Student: The target is an NTF2 fold immunity protein from the Chryseobacterium group: MKIYLFFLLIVLSCNKKEEVSKYNYQNLSGQEKSQKAIEIAEEKFNEVYGKETMAKEQPLKAKKINDSVWFVSGTFNSKGFGGVAFGEVDVKNQRVIKYSHGE

The starting design is an 82-residue minibinder: SEEEEDEAEIKSLNLEEIKKKPSSATATIFEAVATGEPIDDDPAYFQYQYALLLEASFDKDPKVRRLGALALRKLIRLKARQ

Here is the predicted structure of the unmutated complex.
């Protein structure tokens, strides 16, 4: 197979892959929803509490509450002072419903 | 006993009233606490459950307020026994 055709196929695949990557909640597995909840929460927690603070509370973990809502919390760390960030995430609508930071 | 009266009242108060709240995690937390689900080891999750039930105890619906108060007492009892 000519290397020129190989490069062309890769480029077309990448473009199709990018177009298909749009969010489709109904097709996500439970684990994919859990990971998505963490990603949504992490963006909000970094914005509100700062990346430096959130780096001390890694990893984030998720707990399913119901069909569309997940609880996400940081990891309690003996190096940190106080509690961790936590929140309630609507994975279907890709938004953080509630968030707080323990003390 | 107060605990036995609380349990009887929780049974008599239909959790279906809580499920009328759209898209709320509160109904799930009520069910978990009402059925005596063990307290999670994650302190952040306990704080979350406490906050939701406390908020429910100030709800505009008197049945939700009462369920919130009863569930909050049960959550505290479960924590104390763990």
């Amino acid at each position: 197979m000519k290397i020129y055709l190989f490069f062309l196929l890769i480029v077309l695949s990448c473009n199709k892959k990018e177009e298909v990557s749009k969010y489709n909640y109904q097709n996500l597995s439970g684990q994919e929803k859990s990971q998505k909840a963490i990603e949504i929460a992490e963006e909000k927690f970094n914005e509100v509490y700062g990346k430096e603070t959130m780096a001390k509370e890694q990893p984030l973990k998720a707990k399913k509450i119901n069909d569309s809502v997940w609880f996400v919390s940081g990891t309690f760390n003996s190096k940190g002072f106080g509690g961790v960030a936590f929140g309630e995430v609507d994975v279907k609508n890709q938004r953080v419903i509630k968030y707080s930071h323990g003390e | 006993s107060e605990e036995e009266e609380d349990e009887a009242e929780i049974k008599s108060l239909n959790l279906e009233e809580i499920k009328k709240k759209p898209s709320s995690a509160t109904a799930t937390i009520f069910e978990a606490v009402a059925t005596g689900e063990p307290i999670d080891d994650d302190p952040a999750y306990f704080q979350y459950q406490y906050a939701l039930l406390l908020e429910a105890s100030f709800d505009k619906d008197p049945k939700v307020r009462r369920l919130g108060a009863l569930a909050l007492r049960k959550l505290i009892r479960l924590k104390a026994r763990q």

Where do they meet?

Tutor: Every structure and binding effect here comes from computation rather than measurement. The site lies on the target's strands, where hydrophobic Ile65, Phe71 and Phe86 sit among charged and polar residues. The binder covers it mainly with helix 4, helped by helix 3 and a loop.

Student: With methionine in place of the binder's Ala51, is predicted binding up, down or flat?

Tutor: Up. Ala51, on helix 4, makes no lasting contact, whereas the longer, flexible methionine reaches the target's Phe86 and probably buries more of its ring. This candidate becomes the working design.

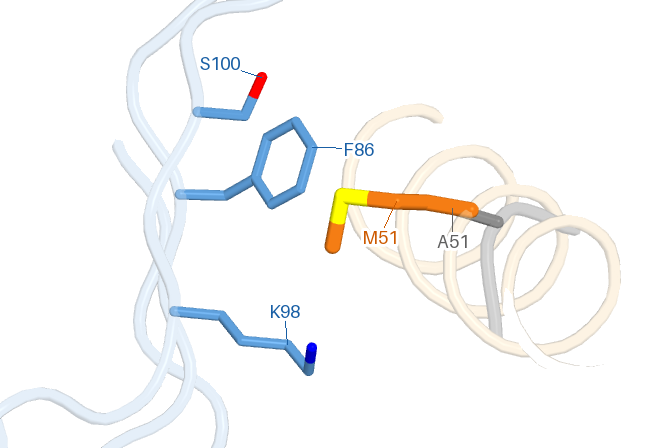
Methionine in place of Ala51, with the old side chain gray, the new one orange, and target residues Phe86, Lys98 and Ser100 blue. Throughout, dashed lines are the polar contacts of just the one model drawn; the text counts only contacts that most of the models share.

Student: Is phenylalanine in place of the binder's Tyr45 enhancing, neutral or detrimental?

Tutor: Neutral, by prediction. Either ring at this helix 4 position rests against the target's Lys63, Ile65 and Phe71, so the hydroxyl seems dispensable. The working design keeps tyrosine.

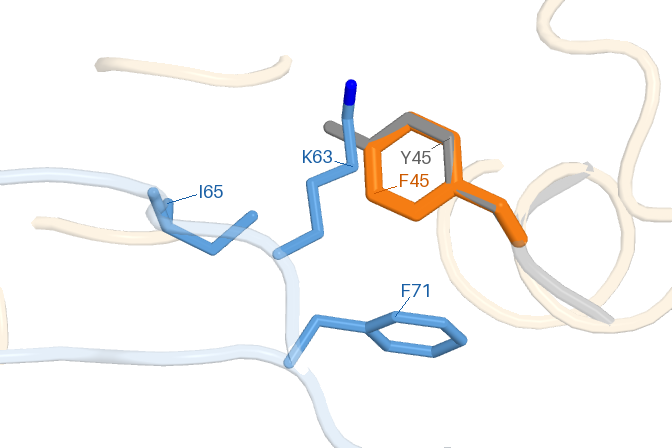
Phenylalanine in place of Tyr45, with target residues Lys63, Ile65 and Phe71.

Student: Is leucine in place of the binder's Ala71 an upgrade or a downgrade?

Tutor: Neither; it is modelled as a sideways move. This position is on helix 5, where neither side chain engages the target, and the swap is left out.

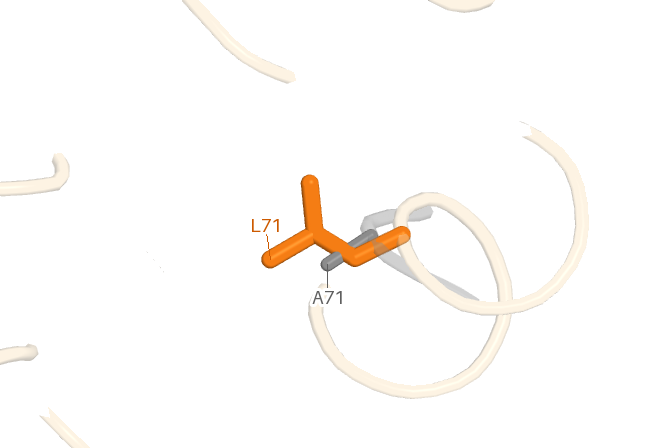
Leucine in place of Ala71, with no target residue close enough to draw.

Student: Do arginine in place of the binder's Asp42, methionine in place of Tyr48 and isoleucine in place of Leu52 weaken or strengthen binding?

Tutor: They weaken predicted binding greatly. In the working design, the loop's Asp42 forms a salt bridge with target Lys61 and a hydrogen bond with target Ser73. On helix 4, Tyr48 lies against the target's Phe71 and Phe86 and hydrogen-bonds to its Glu88, while Leu52 leans on target Lys98. The candidate cannot be placed reliably, so its contacts are unknown, and all three swaps are dropped.

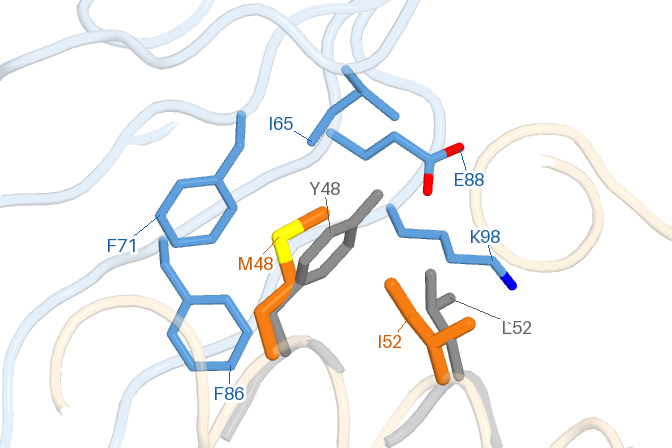
Methionine in place of Tyr48 and isoleucine in place of Leu52, laid onto the earlier pose, with target residues Phe71, Phe86, Glu88 and Lys98.

Student: Is a binder with phenylalanine in place of Ala25, tyrosine in place of Ala44 and phenylalanine in place of Tyr45 an improvement?

Tutor: No, it is predicted to be a long step backward, with no dependable fit. Ala25, on helix 3, grazes the target around Val69 and Glu88, and Ala44, on helix 4, sits against target Phe86. Since the swap at 45 is neutral alone, crowding from one or both of the other rings seems likely.

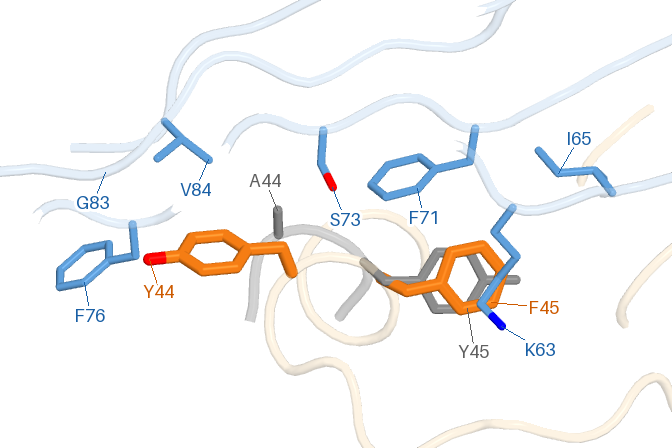
Tyrosine in place of Ala44 and phenylalanine in place of Tyr45, with target residues including Lys63, Phe71 and Val84.

Student: Up, down or flat for aspartate in place of the binder's Ser24, serine in place of Asp42 and methionine in place of Tyr48?

Tutor: Far down in the predictions, and the binder's placement is uncertain. Ser24, on helix 3, normally hydrogen-bonds to target Asn66. Changing it while removing Asp42's charge and Tyr48's ring may loosen several anchors, though their shares cannot be separated.

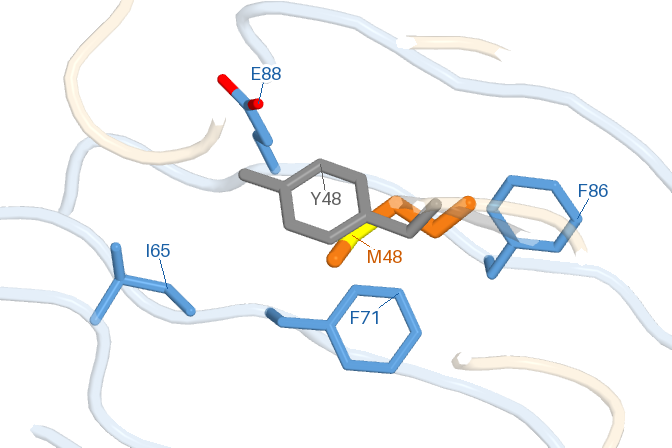
Methionine in place of Tyr48, with target residues Ile65, Phe71, Phe86 and Glu88.

Student: How would you classify methionine in place of the binder's Leu52?

Tutor: Detrimental to computed affinity. Both side chains lie against target Lys98, so the contacts don't explain the loss. Leucine stays.

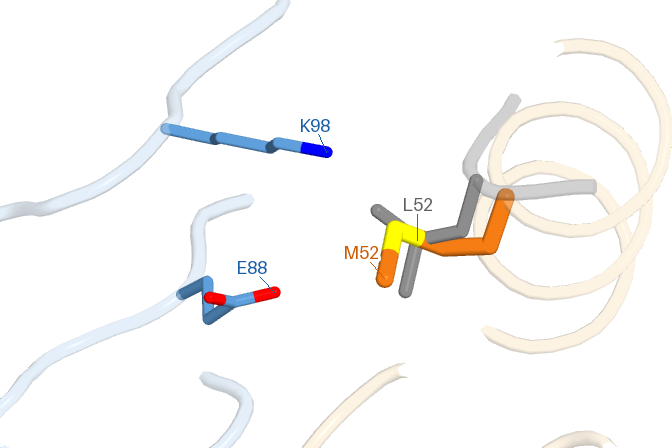
Methionine in place of Leu52, with target residues Glu88 and Lys98.

Student: Upgrade or downgrade: phenylalanine in place of the binder's Gln47, valine in place of Leu52 and leucine in place of Glu55?

Tutor: A large predicted downgrade. All three are on helix 4. Gln47 rests on target Phe86, but phenylalanine finds no stable partner. The shorter valine leaves target Lys98 and only brushes target Glu88. Glu55's salt bridge to that lysine gives way to a glancing touch from leucine. Any of these losses could contribute, and added packing between binder Asp42 and target Lys61 does not make up for them.

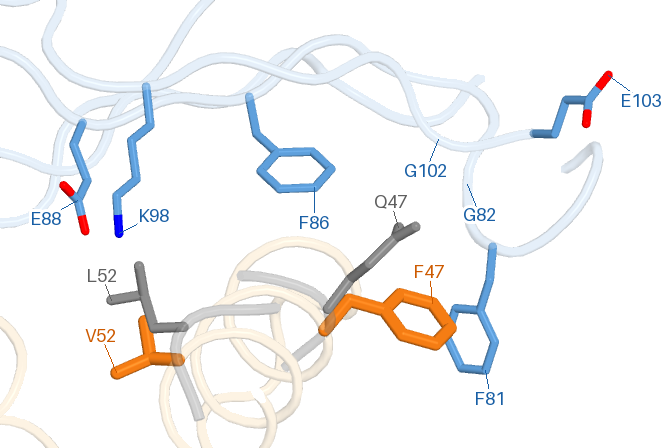
Phenylalanine in place of Gln47 and valine in place of Leu52, with target residues including Phe86, Glu88 and Lys98.

Student: Does valine in place of the binder's Pro22 weaken or strengthen binding?

Tutor: It strengthens predicted binding. Neither residue holds a contact with the target, so the interface offers no explanation. Removing proline's backbone constraint might let this loop settle differently ahead of helix 3. Val22 joins Met51 in the working design.

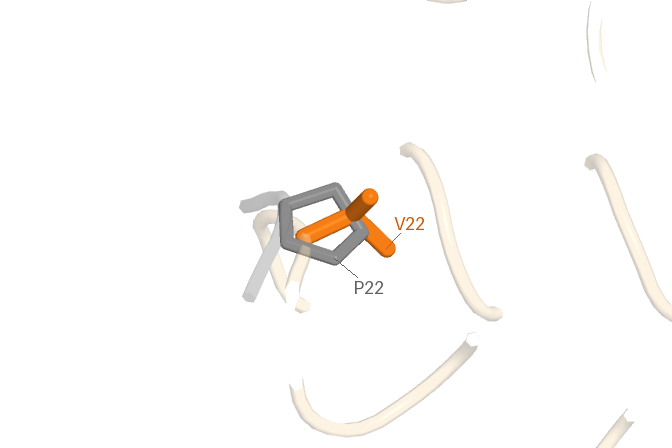
Valine in place of Pro22, with no target residue near enough to show.

Student: Do proline in place of the binder's Ala25, aspartate in place of Pro43 and phenylalanine in place of Tyr45 improve on that?

Tutor: No, the prediction is a big step backward. Pro25 keeps alanine's contact with target Glu88 and adds target Val69. Position 43, on helix 4, still has no regular partner, and Phe45 keeps tyrosine's. However, binder Asp42 loses its hydrogen bond to target Ser73. Adding one proline and removing another may disturb the backbone, though the cause is not isolated.

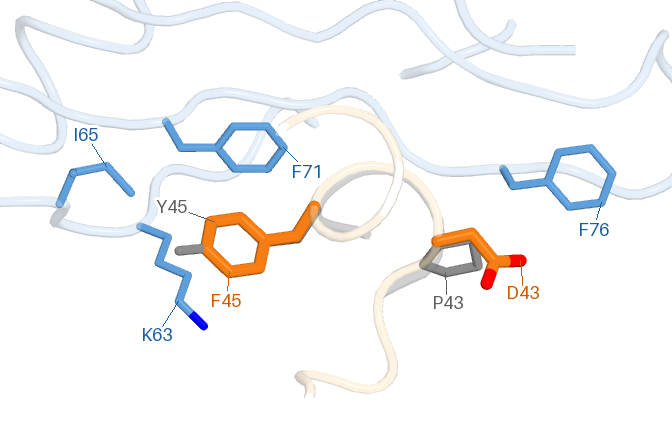
Phenylalanine in place of Tyr45 and aspartate in place of Pro43, with target residues Lys63, Ile65, Phe71 and Phe76.

Student: Which way does binding go with threonine in place of the binder's Ala25?

Tutor: Down, as modelled. Alanine sits against target Glu88; threonine also hydrogen-bonds to it and reaches the target's Ile65 and Val69. Those gains don't explain a loss. Perhaps the spot is too tight, or a beta-branched residue suits the helix less well.

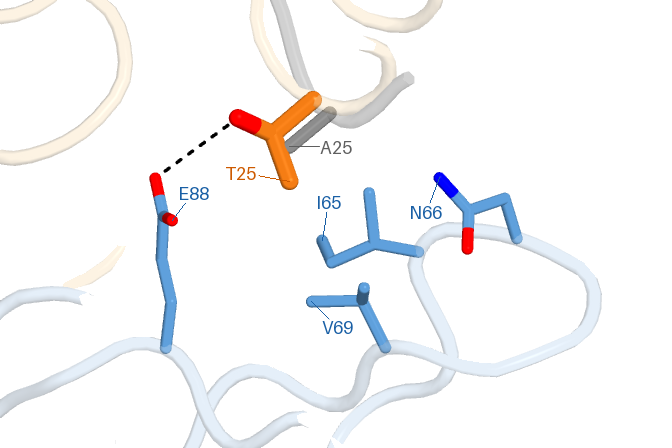
Threonine in place of Ala25, with target residues Ile65, Asn66, Val69 and Glu88.

Student: Enhancing, neutral or detrimental: serine in place of the binder's Ala44, glutamate in place of Tyr48 and histidine in place of Leu52?

Tutor: Detrimental to expected affinity, and the binder sits differently. Positions 44 and 48 lose their hold on the target, including Phe86, and His52 hydrogen-bonds to the target's Lys63, whereas leucine lies on its Lys98. Polar groups probably suit the aromatic patch poorly, and Glu48 may repel target Glu88.

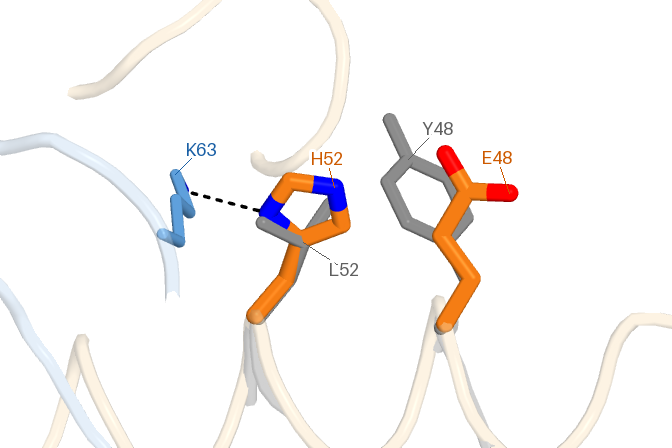
Glutamate in place of Tyr48 and histidine in place of Leu52, with the old binder laid onto the new pose and target Lys63 drawn.

Student: Are methionine in place of the binder's Phe30, asparagine in place of Asp42 and phenylalanine in place of Tyr45 an upgrade or a downgrade?

Tutor: A predicted upgrade. Position 30, on helix 3, has no persistent target contact before or after. Asn42 gives up the salt bridge to target Lys61 but keeps the hydrogen bond to target Ser73, and Phe45 packs as tyrosine does. The contacts don't reveal which swap helps, but that salt bridge appears expendable. All three enter the working design.

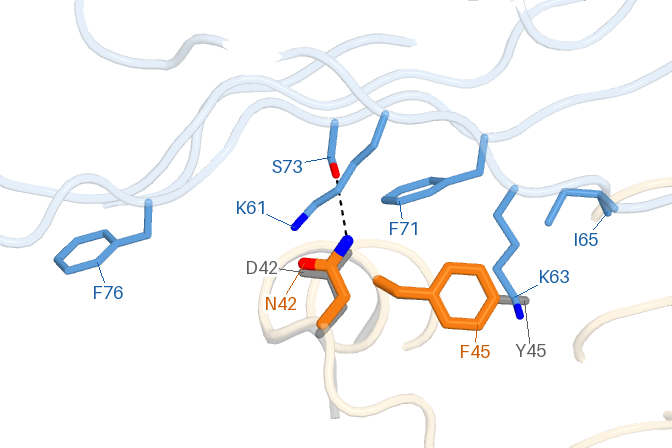
Phenylalanine in place of Tyr45 and asparagine in place of Asp42, with target residues including Lys61, Lys63, Phe71 and Ser73.

Student: Is binding weaker or stronger with only leucine in place of the binder's Glu55?

Tutor: Much weaker, by prediction, with no trustworthy placement on the target. Leucine cannot reproduce glutamate's salt bridge to target Lys98, which suggests that this pairing helps position helix 4.

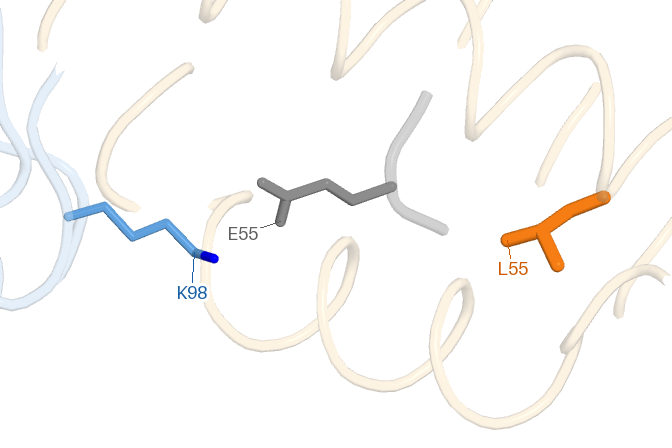
Leucine in place of Glu55, laid onto the earlier pose, with target Lys98.

Student: Is tyrosine in place of the binder's Ala25 an improvement?

Tutor: No, it is a major computed setback. Tyrosine keeps the contact with the target's Glu88 and adds its Val69 and Ile97. Meanwhile, binder Ser24 loses a backbone hydrogen bond to target Asn66, and binder Met51 and Leu52 both come off target Lys98. The bulky ring probably wedges the surfaces apart.

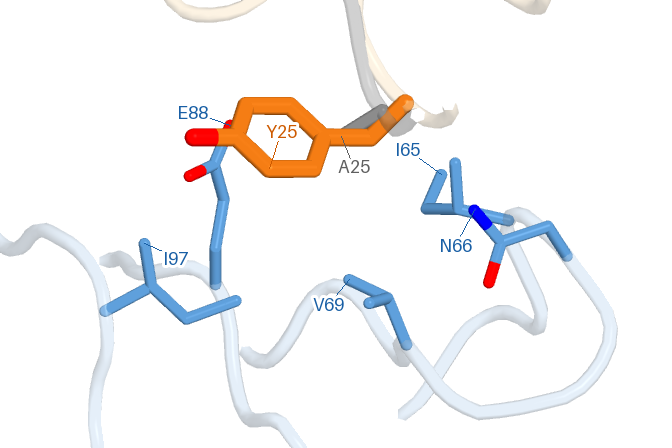
Tyrosine in place of Ala25, with target residues including Asn66, Val69, Glu88 and Ile97.

Student: And valine in place of the binder's Glu55: up, down or flat?

Tutor: Predicted binding is far down, and no convincing arrangement emerges. Valine, like leucine, has no charge to pair with target Lys98, so the missing salt bridge is the likely common cause. Glutamate stays.

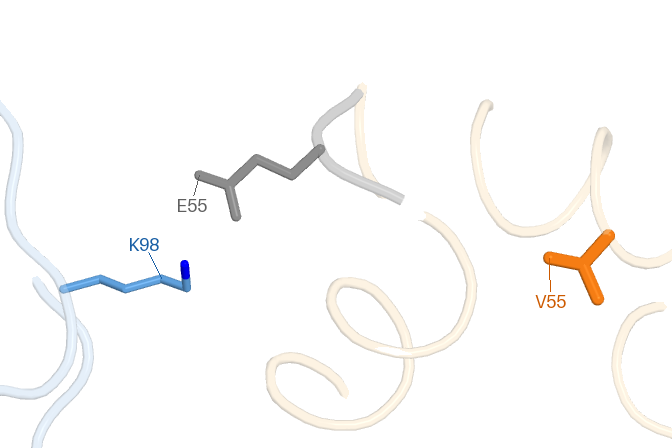
Valine in place of Glu55, laid onto the earlier pose, with target Lys98.

Student: Which design comes out best overall?

Tutor: The one carrying Val22, Met30, Asn42, Phe45 and Met51. It is predicted to bind far better than the start, with a confidently modelled interface: SEEEEDEAEIKSLNLEEIKKKVSSATATIMEAVATGEPIDDNPAFFQYQYMLLLEASFDKDPKVRRLGALALRKLIRLKARQ

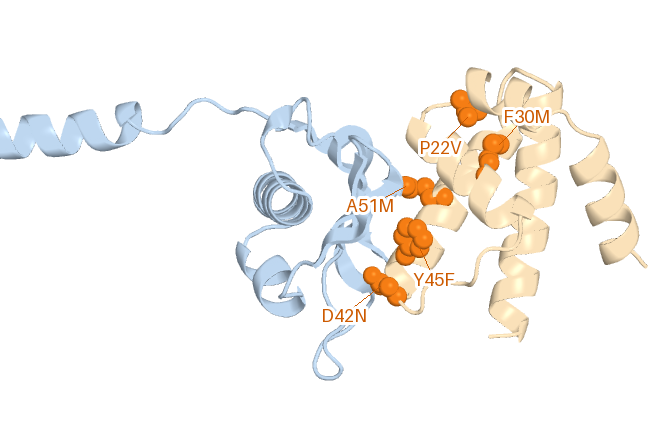
The final complex, with the target pale blue, the binder pale orange and the side chains that differ from the start as orange spheres.

Student: So what does this target want from a binder?

Tutor: The predictions favor a helix that covers the target's Ile65, Phe71 and Phe86. On the binder, that means an aromatic ring at 45, tyrosine at 48 to pack and hydrogen-bond with target Glu88, and methionine at 51, supported by Ala44 and Gln47. Target Lys98 is best met by leucine at 52 and negatively charged glutamate at 55.

Around that core, the binder's Ser24, Thr28, Asp40 and Asn42 meet the target's Asn66, Ile65, Lys63 and Ser73, respectively. Valine is favored at binder position 22, apparently for an indirect reason.

The predictions discourage enlarging the binder's Ala25, putting methionine at 52 or making position 55 hydrophobic. They also discourage replacing its Ala44 or Tyr48, though that evidence comes only from combined swaps.